# Designing a minibinder against a CorA transporter

The target was a CorA family divalent cation transporter from Pseudomonadota.

Target sequence: MTIIAAYYYNEGKRVREIRLDEHVELNENRSGFCWIALSEPTADELSAIQTTYNLHPLAIDNAMHPLCPPKLEVYNDELYVVAQTAELVGDRISYGKRAIFTGHNHLITVRHGNAGALGKLREQLEA

Starting minibinder: GKKKRIVMTFKNPKKVTNKTFLRVVGEIIGEMVRDELNSRGIPVDKITIEVDDDNNVKIYVESSSKDVDVIKRIFEEAEELFNKIIDFHEKN

The two are predicted to dock like this:
Amino acid sequence: MTIIAAYYYNEGKRVREIRLDEHVELNENRSGFCWIALSEPTADELSAIQTTYNLHPLAIDNAMHPLCPPKLEVYNDELYVVAQTAELVGDRISYGKRAIFTGHNHLITVRHGNAGALGKLREQLEA
Amino acid sequence: GKKKRIVMTFKNPKKVTNKTFLRVVGEIIGEMVRDELNSRGIPVDKITIEVDDDNNVKIYVESSSKDVDVIKRIFEEAEELFNKIIDFHEKN
């Protein structure tokens, strides 16, 4: 399971869970937004959010490549941020990457990391 | 080690009133602050996010580190990102 969160909110309340390929129509008052958080998404999942939210192809290409330098870019009305993640595991640091896509009606995060304790734990819980 | 709790208040110029959105942004920023501290070998015991009545986002960091100046510098960088995100969501 690569989806951490996929929800539509309106007027401060969680209205429902959404699919990554689901177009959500917002009210004319424009108080709604979609929150999506993905961990280790597949190329198909990235393609789904790209199509649904019209995300810039350069940002999506960057998000698919885990070894990218940190950056902050504006594409039309969309902010794209990528930054390094770091987790202390004992006396070692495990590095990863977080990408953020945000515009008027969405806040989408994508995290990539090494297959570490969280990936192993998830597999153990599902076995 | 002696625990310290550092709070930073991220001002919202009162353009965004959606507290759930602000809470989610605060959680993302808090995770990024943790990442930056961890990258310097500084453990973080707890991060707490609060959206106050004026729609400001408060981030509390509990750490045994004595590096208060480092934590404050990281918060300043996080504030720049917070402000950019808020600017994209000026309307309620």

All structures and outcomes were computed rather than measured, with each effect judged by comparing predicted interfaces.

## 1. Phe21Tyr, Asp35Glu

In the binder's first helix, Phe21 rested against target Phe33 and Leu107, while Asp35 formed a salt bridge with target Arg98 and a hydrogen bond to Ala86's backbone. Predicted binding was greatly reduced, so the starting design remained the baseline. Glu35 reached target Arg98 and Arg111 but abandoned Ala86, and Tyr21 lost Phe33. Either loss may have outweighed the added salt bridge.

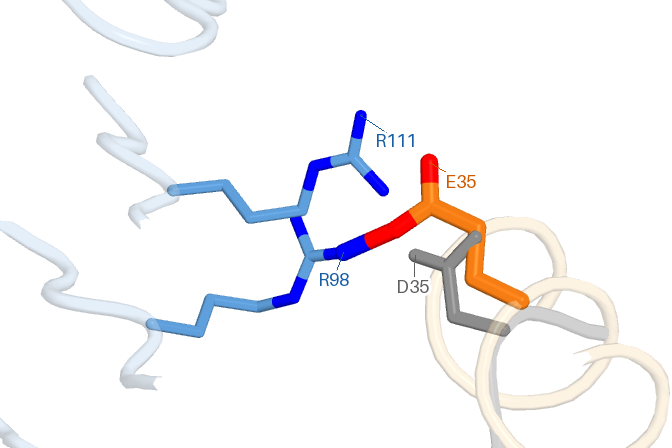
Asp35Glu with target Arg98 and Arg111, showing the old side chain in gray, the new in orange and target residues in blue. Only one of the repeated predictions is pictured each time, with dashes for its possible hydrogen bonds; some don't hold up in repeat predictions, and the text doesn't count them.

## 2. Val24Ile, Met32Ile, Asn38Ile

Along the same helix, Val24 touched target Trp35 and Leu107, Met32 grazed target Ala83 and Arg98, and Asn38 hydrogen-bonded to target Ala86. The modelled interface improved, making this mutant the baseline. Ile24 additionally reached target Phe33, Leu121 and Leu125, Ile32 settled against Ala83 and Arg98, and Ile38 met Ala86 and Glu87. Fuller hydrophobic packing probably helped, though no substitution was tested alone.

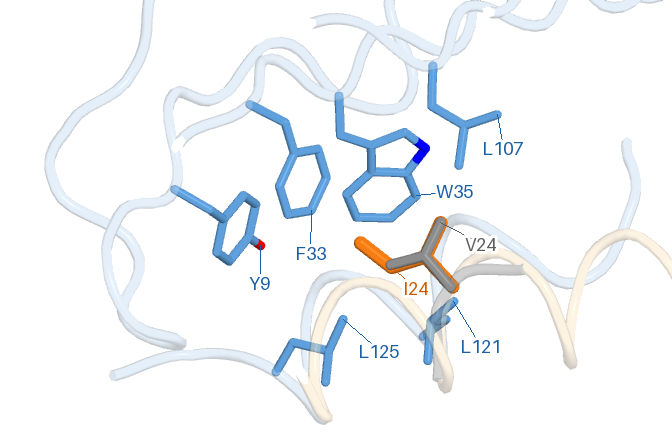
Val24Ile with target Tyr9, Phe33, Trp35, Leu107, Leu121 and Leu125.

## 3. Ile24Ser, Asp35Phe, Ser39Thr

Ile24 filled that hydrophobic patch, Asp35 paired with target Arg98, and Ser39 brushed target Tyr95. Predicted affinity fell sharply. The binder shifted, with Ser24 scarcely reaching the patch and Phe35 lying against target Gln84 through Ala86 and Tyr95. Lost burial and charge pairing were likely causes.

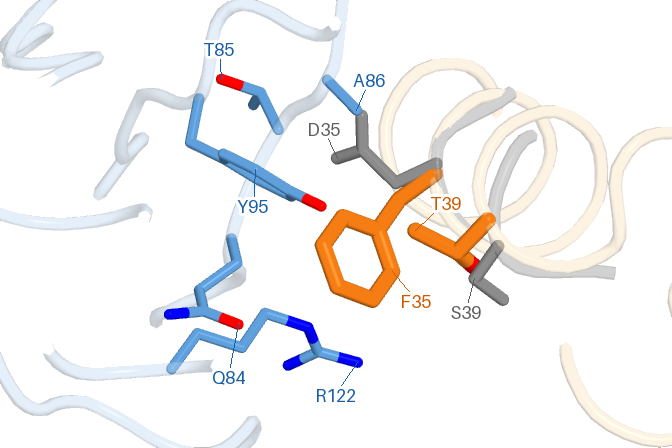
Asp35Phe and Ser39Thr with target Gln84, Thr85, Ala86 and Tyr95.

## 4. Phe88Asn, His89Ile

In the binder's second helix, Phe88 lay against target Val74 and Asp77 through Leu79, while His89 skimmed target Gly103 and His104. The pair was computed to be unfavorable. Asn88 hydrogen-bonded to target Thr102's backbone but retained only Leu79 for packing, and Ile89 made little contact. A small amide probably could not replace the broad ring.

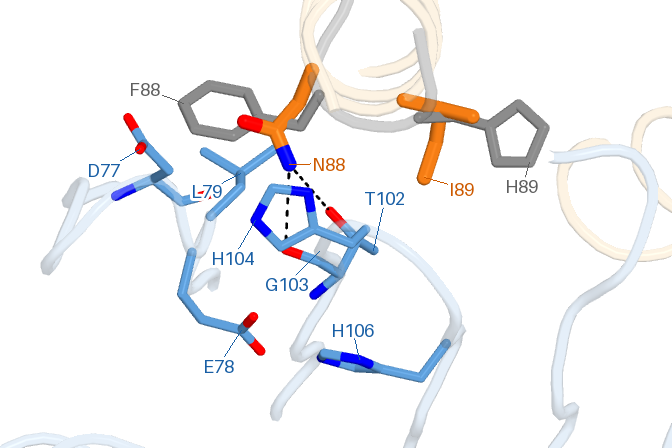
Phe88Asn and His89Ile with target Asp77, Glu78, Leu79, Thr102 and His104.

## 5. Glu31Val, Ile32Leu

Glu31 formed a salt bridge with target Arg98 and hydrogen bonds to the backbone of Ala117 and Leu118; Ile32 touched target Ala83 and Arg98. The modelled interface deteriorated severely. Leu32 kept the same partners, but Val31 lost the polar bonds, and binder Asp35 also released Arg98. Removing the carboxylate seemed the likelier cause.

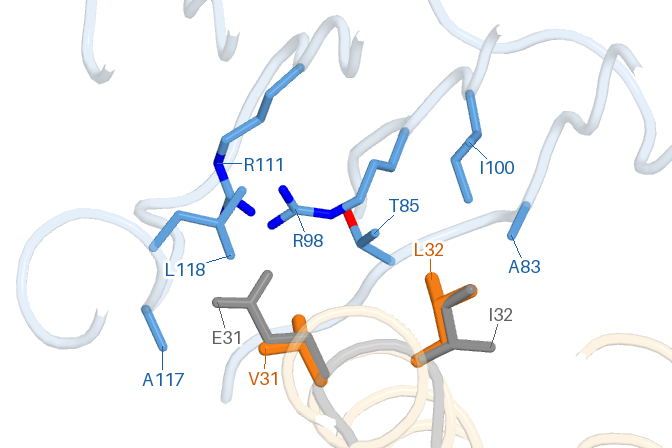
Glu31Val and Ile32Leu with target Ala83, Arg98, Ala117 and Leu118.

## 6. Phe21Leu, Ile24Met, Asp35Gly

Phe21 and Ile24 covered the target's hydrophobic patch, and Asp35 held target Ala86 and Arg98. These substitutions were predicted to impair binding greatly. Leu21 lost target Leu107, Met24 gained Tyr9 but lost Leu121 and Leu125, and Gly35 surrendered the polar bonds. Glycine may also have destabilized the helix.

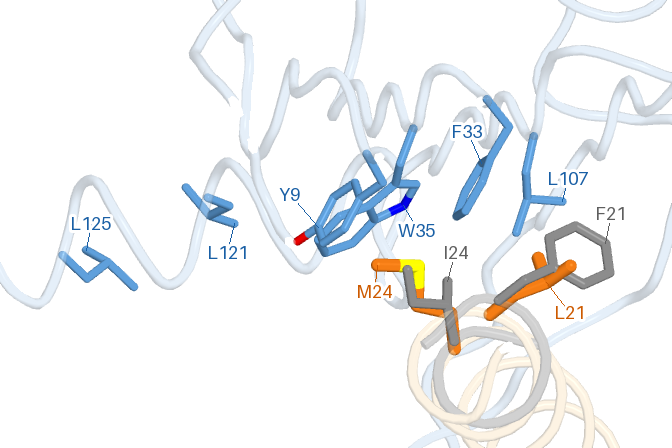
Ile24Met and Phe21Leu with target Tyr9, Phe33, Trp35, Leu107, Leu121 and Leu125.

## 7. Asn18Asp, Thr20Ala

Asn18, in the loop preceding the first helix, hydrogen-bonded to target Ser31's backbone. Thr20 touched target Tyr9 and Leu125 and bonded to Gly12. Predicted affinity rose, and both substitutions joined the baseline. Asp18 took over bonding to Gly12's backbone, Ala20 fitted against Tyr9 and Gly12, and binder Phe88 gained a backbone hydrogen bond with target His104. Aspartate before a helix and alanine within it may also have steadied the fold.

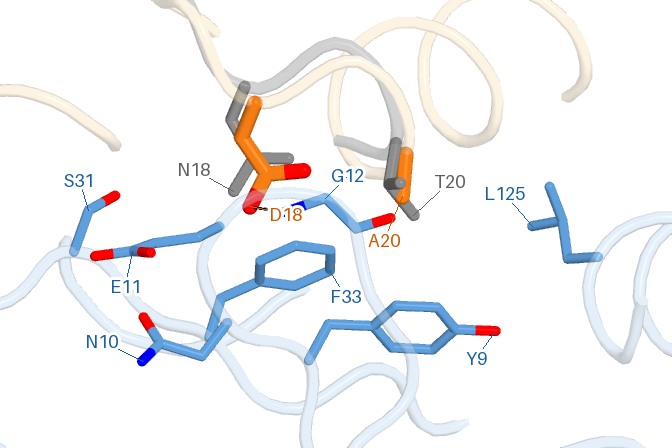
Thr20Ala and Asn18Asp with target Tyr9, Gly12, Ser31 and Leu125.

## 8. Gly1His, His89Trp

Gly1 had no lasting target contact, whereas His89 now hydrogen-bonded to target His104's backbone. Predicted binding was reduced. His1 remained unengaged and Trp89 reached target Phe33, but binder positions 88 and 89 both lost their bonds to His104, probably a poor trade.

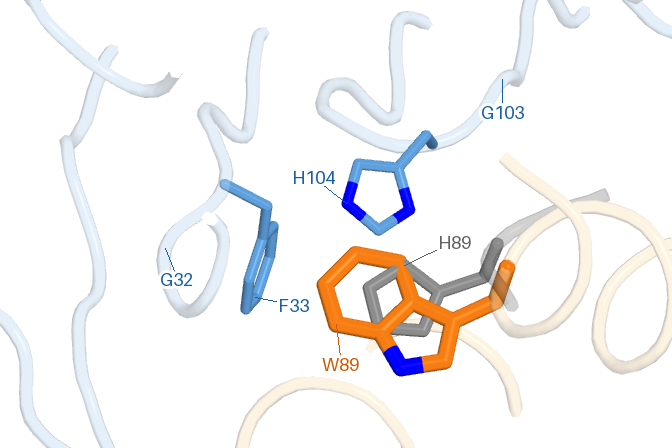
His89Trp with target Gly32, Phe33, Gly103 and His104.

## 9. Ser39Ala, Asn92His

Ser39 lightly touched target Gln84, Ala86, Ile93 and Tyr95; the binder's terminal Asn92 grazed target Asp77 and His104. Predicted binding was essentially unchanged, and neither substitution was kept. Both replacements remained peripheral, suggesting these positions contributed little.

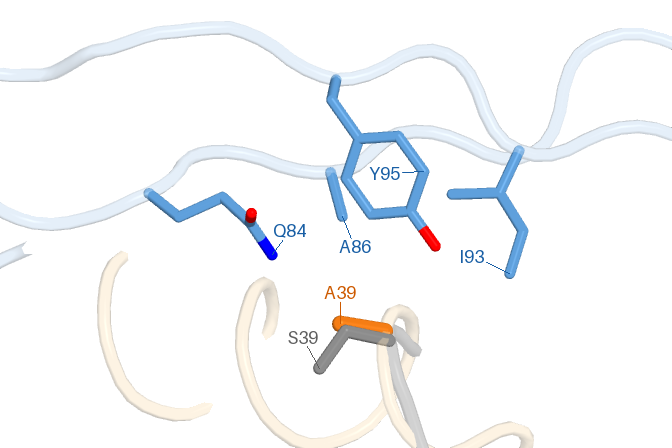
Ser39Ala with target Gln84, Ala86, Ile93 and Tyr95.

## 10. Asp67Asn, His89Trp, Asn92His

Loop residue Asp67 lacked a consistent target partner, His89 bonded to target His104, and Asn92 brushed target Asp77. The modelled interface deteriorated. Trp89 lay against target Phe33 and His104, and His92 against Asp77, but this packing apparently failed to repay the lost hydrogen bonds to His104.

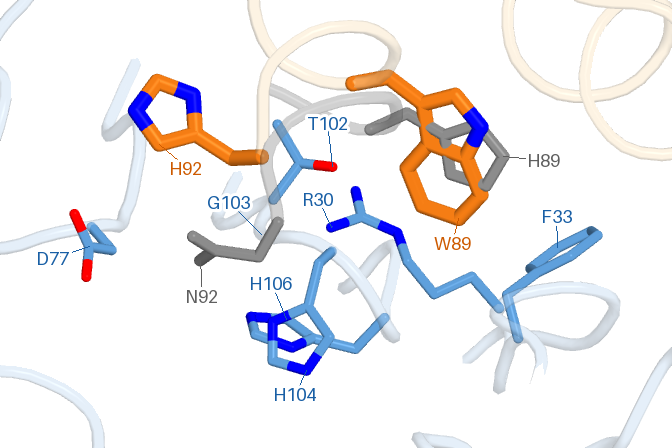
His89Trp and Asn92His with target Phe33, Asp77 and His104.

## 11. His89Trp, Asn92His

This mutant again replaced His89 and Asn92, both beside target His104, while retaining binder Asp67. Predicted affinity fell. Trp89 met target Phe33 and the His104 bonds disappeared, so the setback did not require Asp67Asn and more plausibly came from tryptophan.

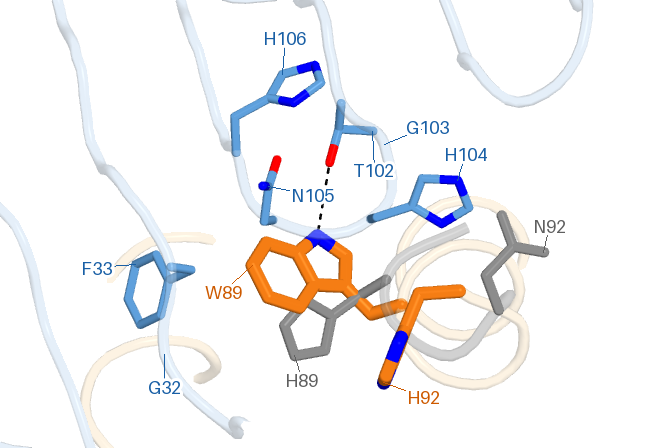
His89Trp and Asn92His with target Phe33, Gly103 and His104.

## 12. Ser39Ala, His89Trp, Asn92His

The same pair beside target His104 was changed along with Ser39, which skimmed target Tyr95. The combination was computed to be unfavorable. Ala39 stayed marginal, while Trp89 again exchanged the His104 hydrogen bonds for contact with target Phe33, the probable liability.

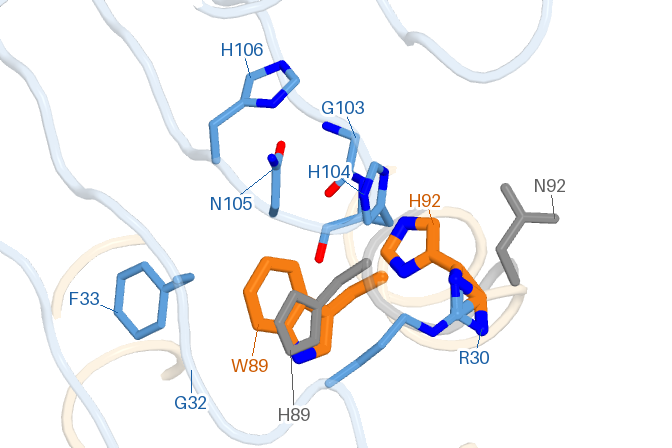
His89Trp and Asn92His with target Arg30, Phe33 and His104.

## 13. Arg23Met, Leu81Tyr, Lys91Tyr

Arg23 touched target Leu121 and hydrogen-bonded to Gln124, Leu81 met target Val81, and Lys91 grazed target Asp77 and His104. Predicted binding was reduced. Tyr81 added target Leu72 and Ala83, but Met23 and Tyr91 made no lasting contacts. Losing arginine's long polar reach may have outweighed the extra packing.

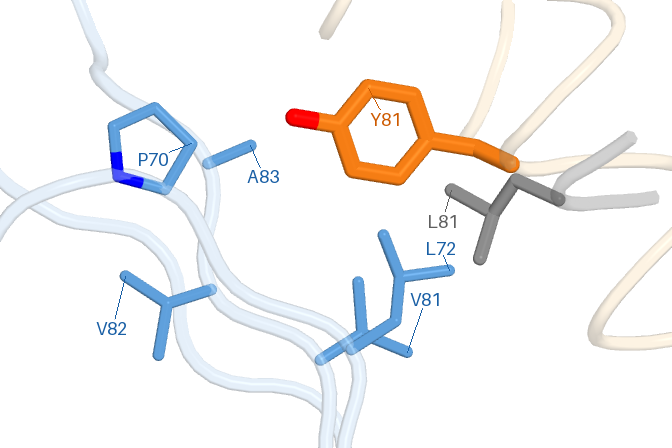
Leu81Tyr with target Leu72, Val81 and Ala83.

## 14. Asp18Glu, Glu27Leu, Glu31Arg

Asp18 bonded to target Gly12, Glu27 leaned on target Leu121, and Glu31 now paired with target Arg98 and Arg111. Together, the substitutions were predicted to impair binding. Glu18 lost the hydrogen bond, Leu27 disengaged, and Arg31 placed positive charge beside Arg98, probably turning attraction into repulsion.

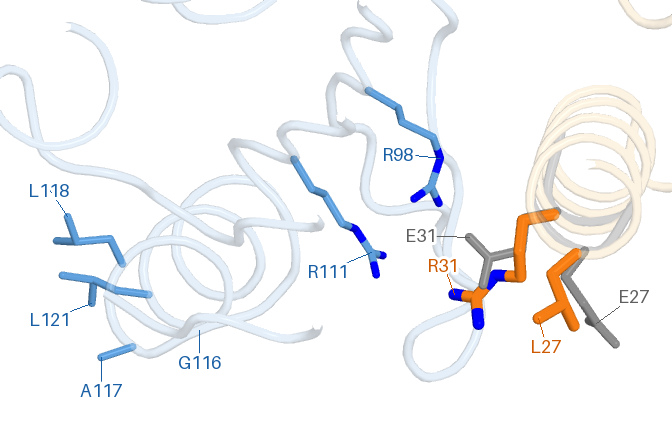
Glu31Arg and Glu27Leu with target Arg98, Arg111 and Leu121.

## 15. Asp18Glu, Asp35Ile, Lys84Leu

Asp18 held target Gly12, Asp35 engaged target Ala86 and Arg98, and Lys84 lay along target Leu72. Predicted affinity fell steeply. The binder could not be placed reliably, so its new contacts offered no explanation, although every earlier mutant lacking Asp35 had also fared very poorly.

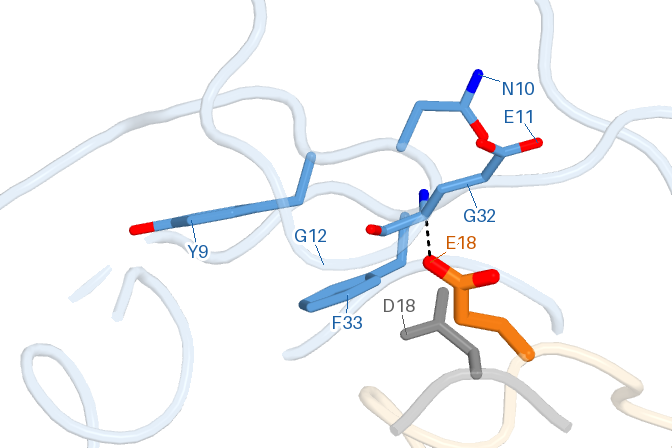
Asp18Glu with target Tyr9, Gly12 and Phe33.

## 16. Glu80Ala, Asn92His

Glu80, in the second helix, had no persistent target contact, and Asn92 brushed target Asp77 and His104. The modelled interface was about as good as before, and the baseline stood. Ala80 remained unengaged and His92 marginal, so presumably little was at stake.

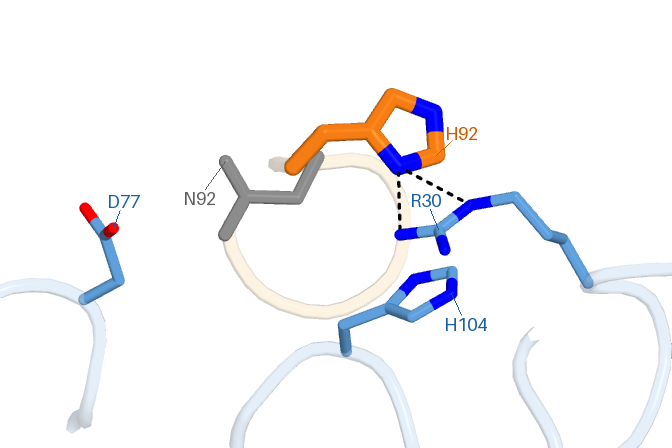
Asn92His with target Arg30, Asp77 and His104.

## 17. Lys19Arg, Asn92His

Lys19, opening the first helix, only just reached target Gly12, while Asn92 skirted target Asp77. The pair was computed to be roughly neutral and was not retained. Arg19 found no stable partner and His92 made only glancing contacts, consistent with minor roles.

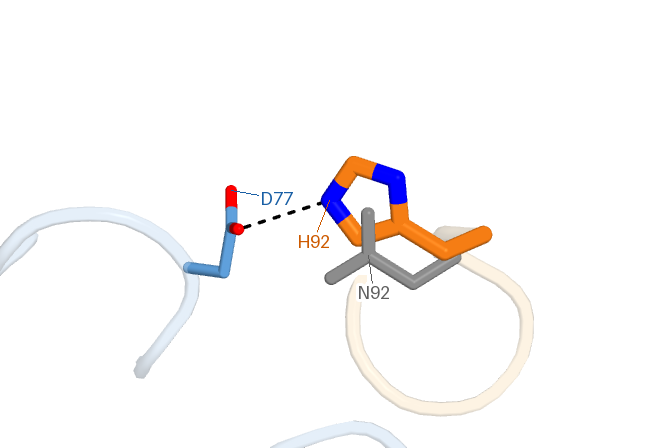
Asn92His with target Asp77.

## 18. Arg23Lys, His89Trp

Arg23 engaged target Leu121 and Gln124, and His89 bonded to target His104. The modelled interface deteriorated. Lys23 preserved the charge but lost the contacts, while Trp89 touched target Phe33 and His104 without the hydrogen bond. Given tryptophan's earlier results, lysine's share remained uncertain.

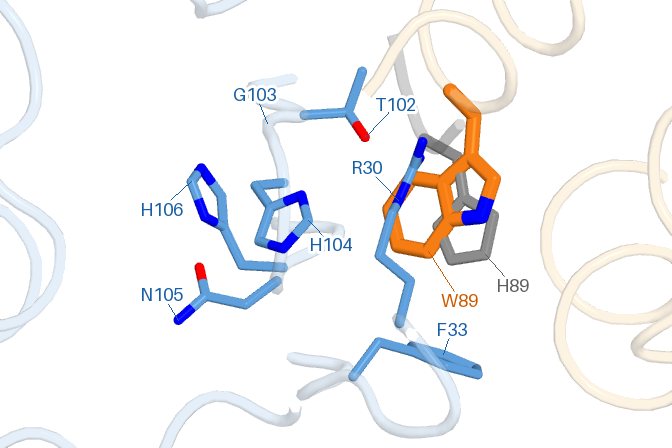
His89Trp with target Phe33, Gly103 and His104.

## 19. Glu27Gln, Lys84Met

Glu27 rested against target Leu121, and Lys84 against target Leu72. Predicted binding was reduced. Met84 added target Leu79, but Gln27 disengaged and binder Asp35 lost its hydrogen bond to target Ala86. Those losses may have mattered, though neither substitution was isolated.

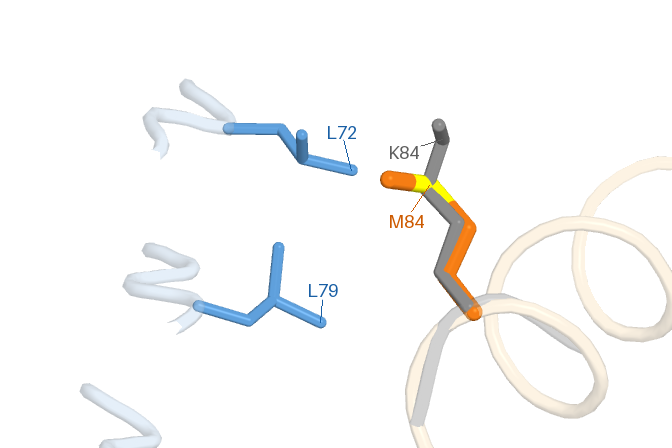
Lys84Met with target Leu72 and Leu79.

## What the predictions favor

The best design combined mutants 2 and 7, carrying Asn18Asp, Thr20Ala, Val24Ile, Met32Ile and Asn38Ile. Its interface was modelled confidently, and predicted binding was greatly improved over the start.

Final minibinder: GKKKRIVMTFKNPKKVTDKAFLRIVGEIIGEIVRDELISRGIPVDKITIEVDDDNNVKIYVESSSKDVDVIKRIFEEAEELFNKIIDFHEKN

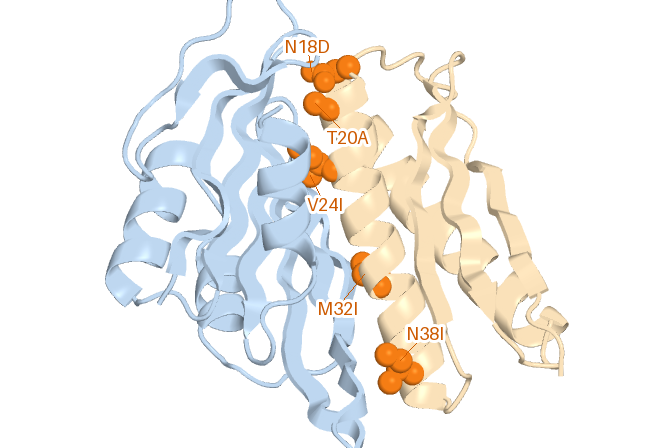
The final complex, with the target pale blue, the binder pale orange and side chains differing from the start as orange spheres.

On the binder's first helix, the predictions favor hydrophobic packing followed by acidic anchors. Phe21 and Ile24 cover the patch around target Phe33, Trp35 and Leu107, with isoleucines at 28, 32 and 38 extending the contact. Glu31 and Asp35 each combine a salt bridge to target Arg98 with hydrogen bonding to the target's backbone. Near the helix's start, the favored combination is Asp18 and a small Ala20 beside target Gly12, with Arg23 and Glu27 reaching target Leu121.

On the second helix, the predictions favor Leu81 and Lys84 against target Val81 and Leu72, an aromatic Phe88, and a hydrogen-bonding His89 beside target His104. Binder positions 19, 39, 80 and 92 appear more tolerant.

Because substitutions came in groups, individual preferences are inferences. The clearest things to avoid are replacing Glu31 or Asp35, putting small polar residues at 24 or 88, and introducing tryptophan at 89, where added packing repeatedly came at the expense of modelled hydrogen bonds.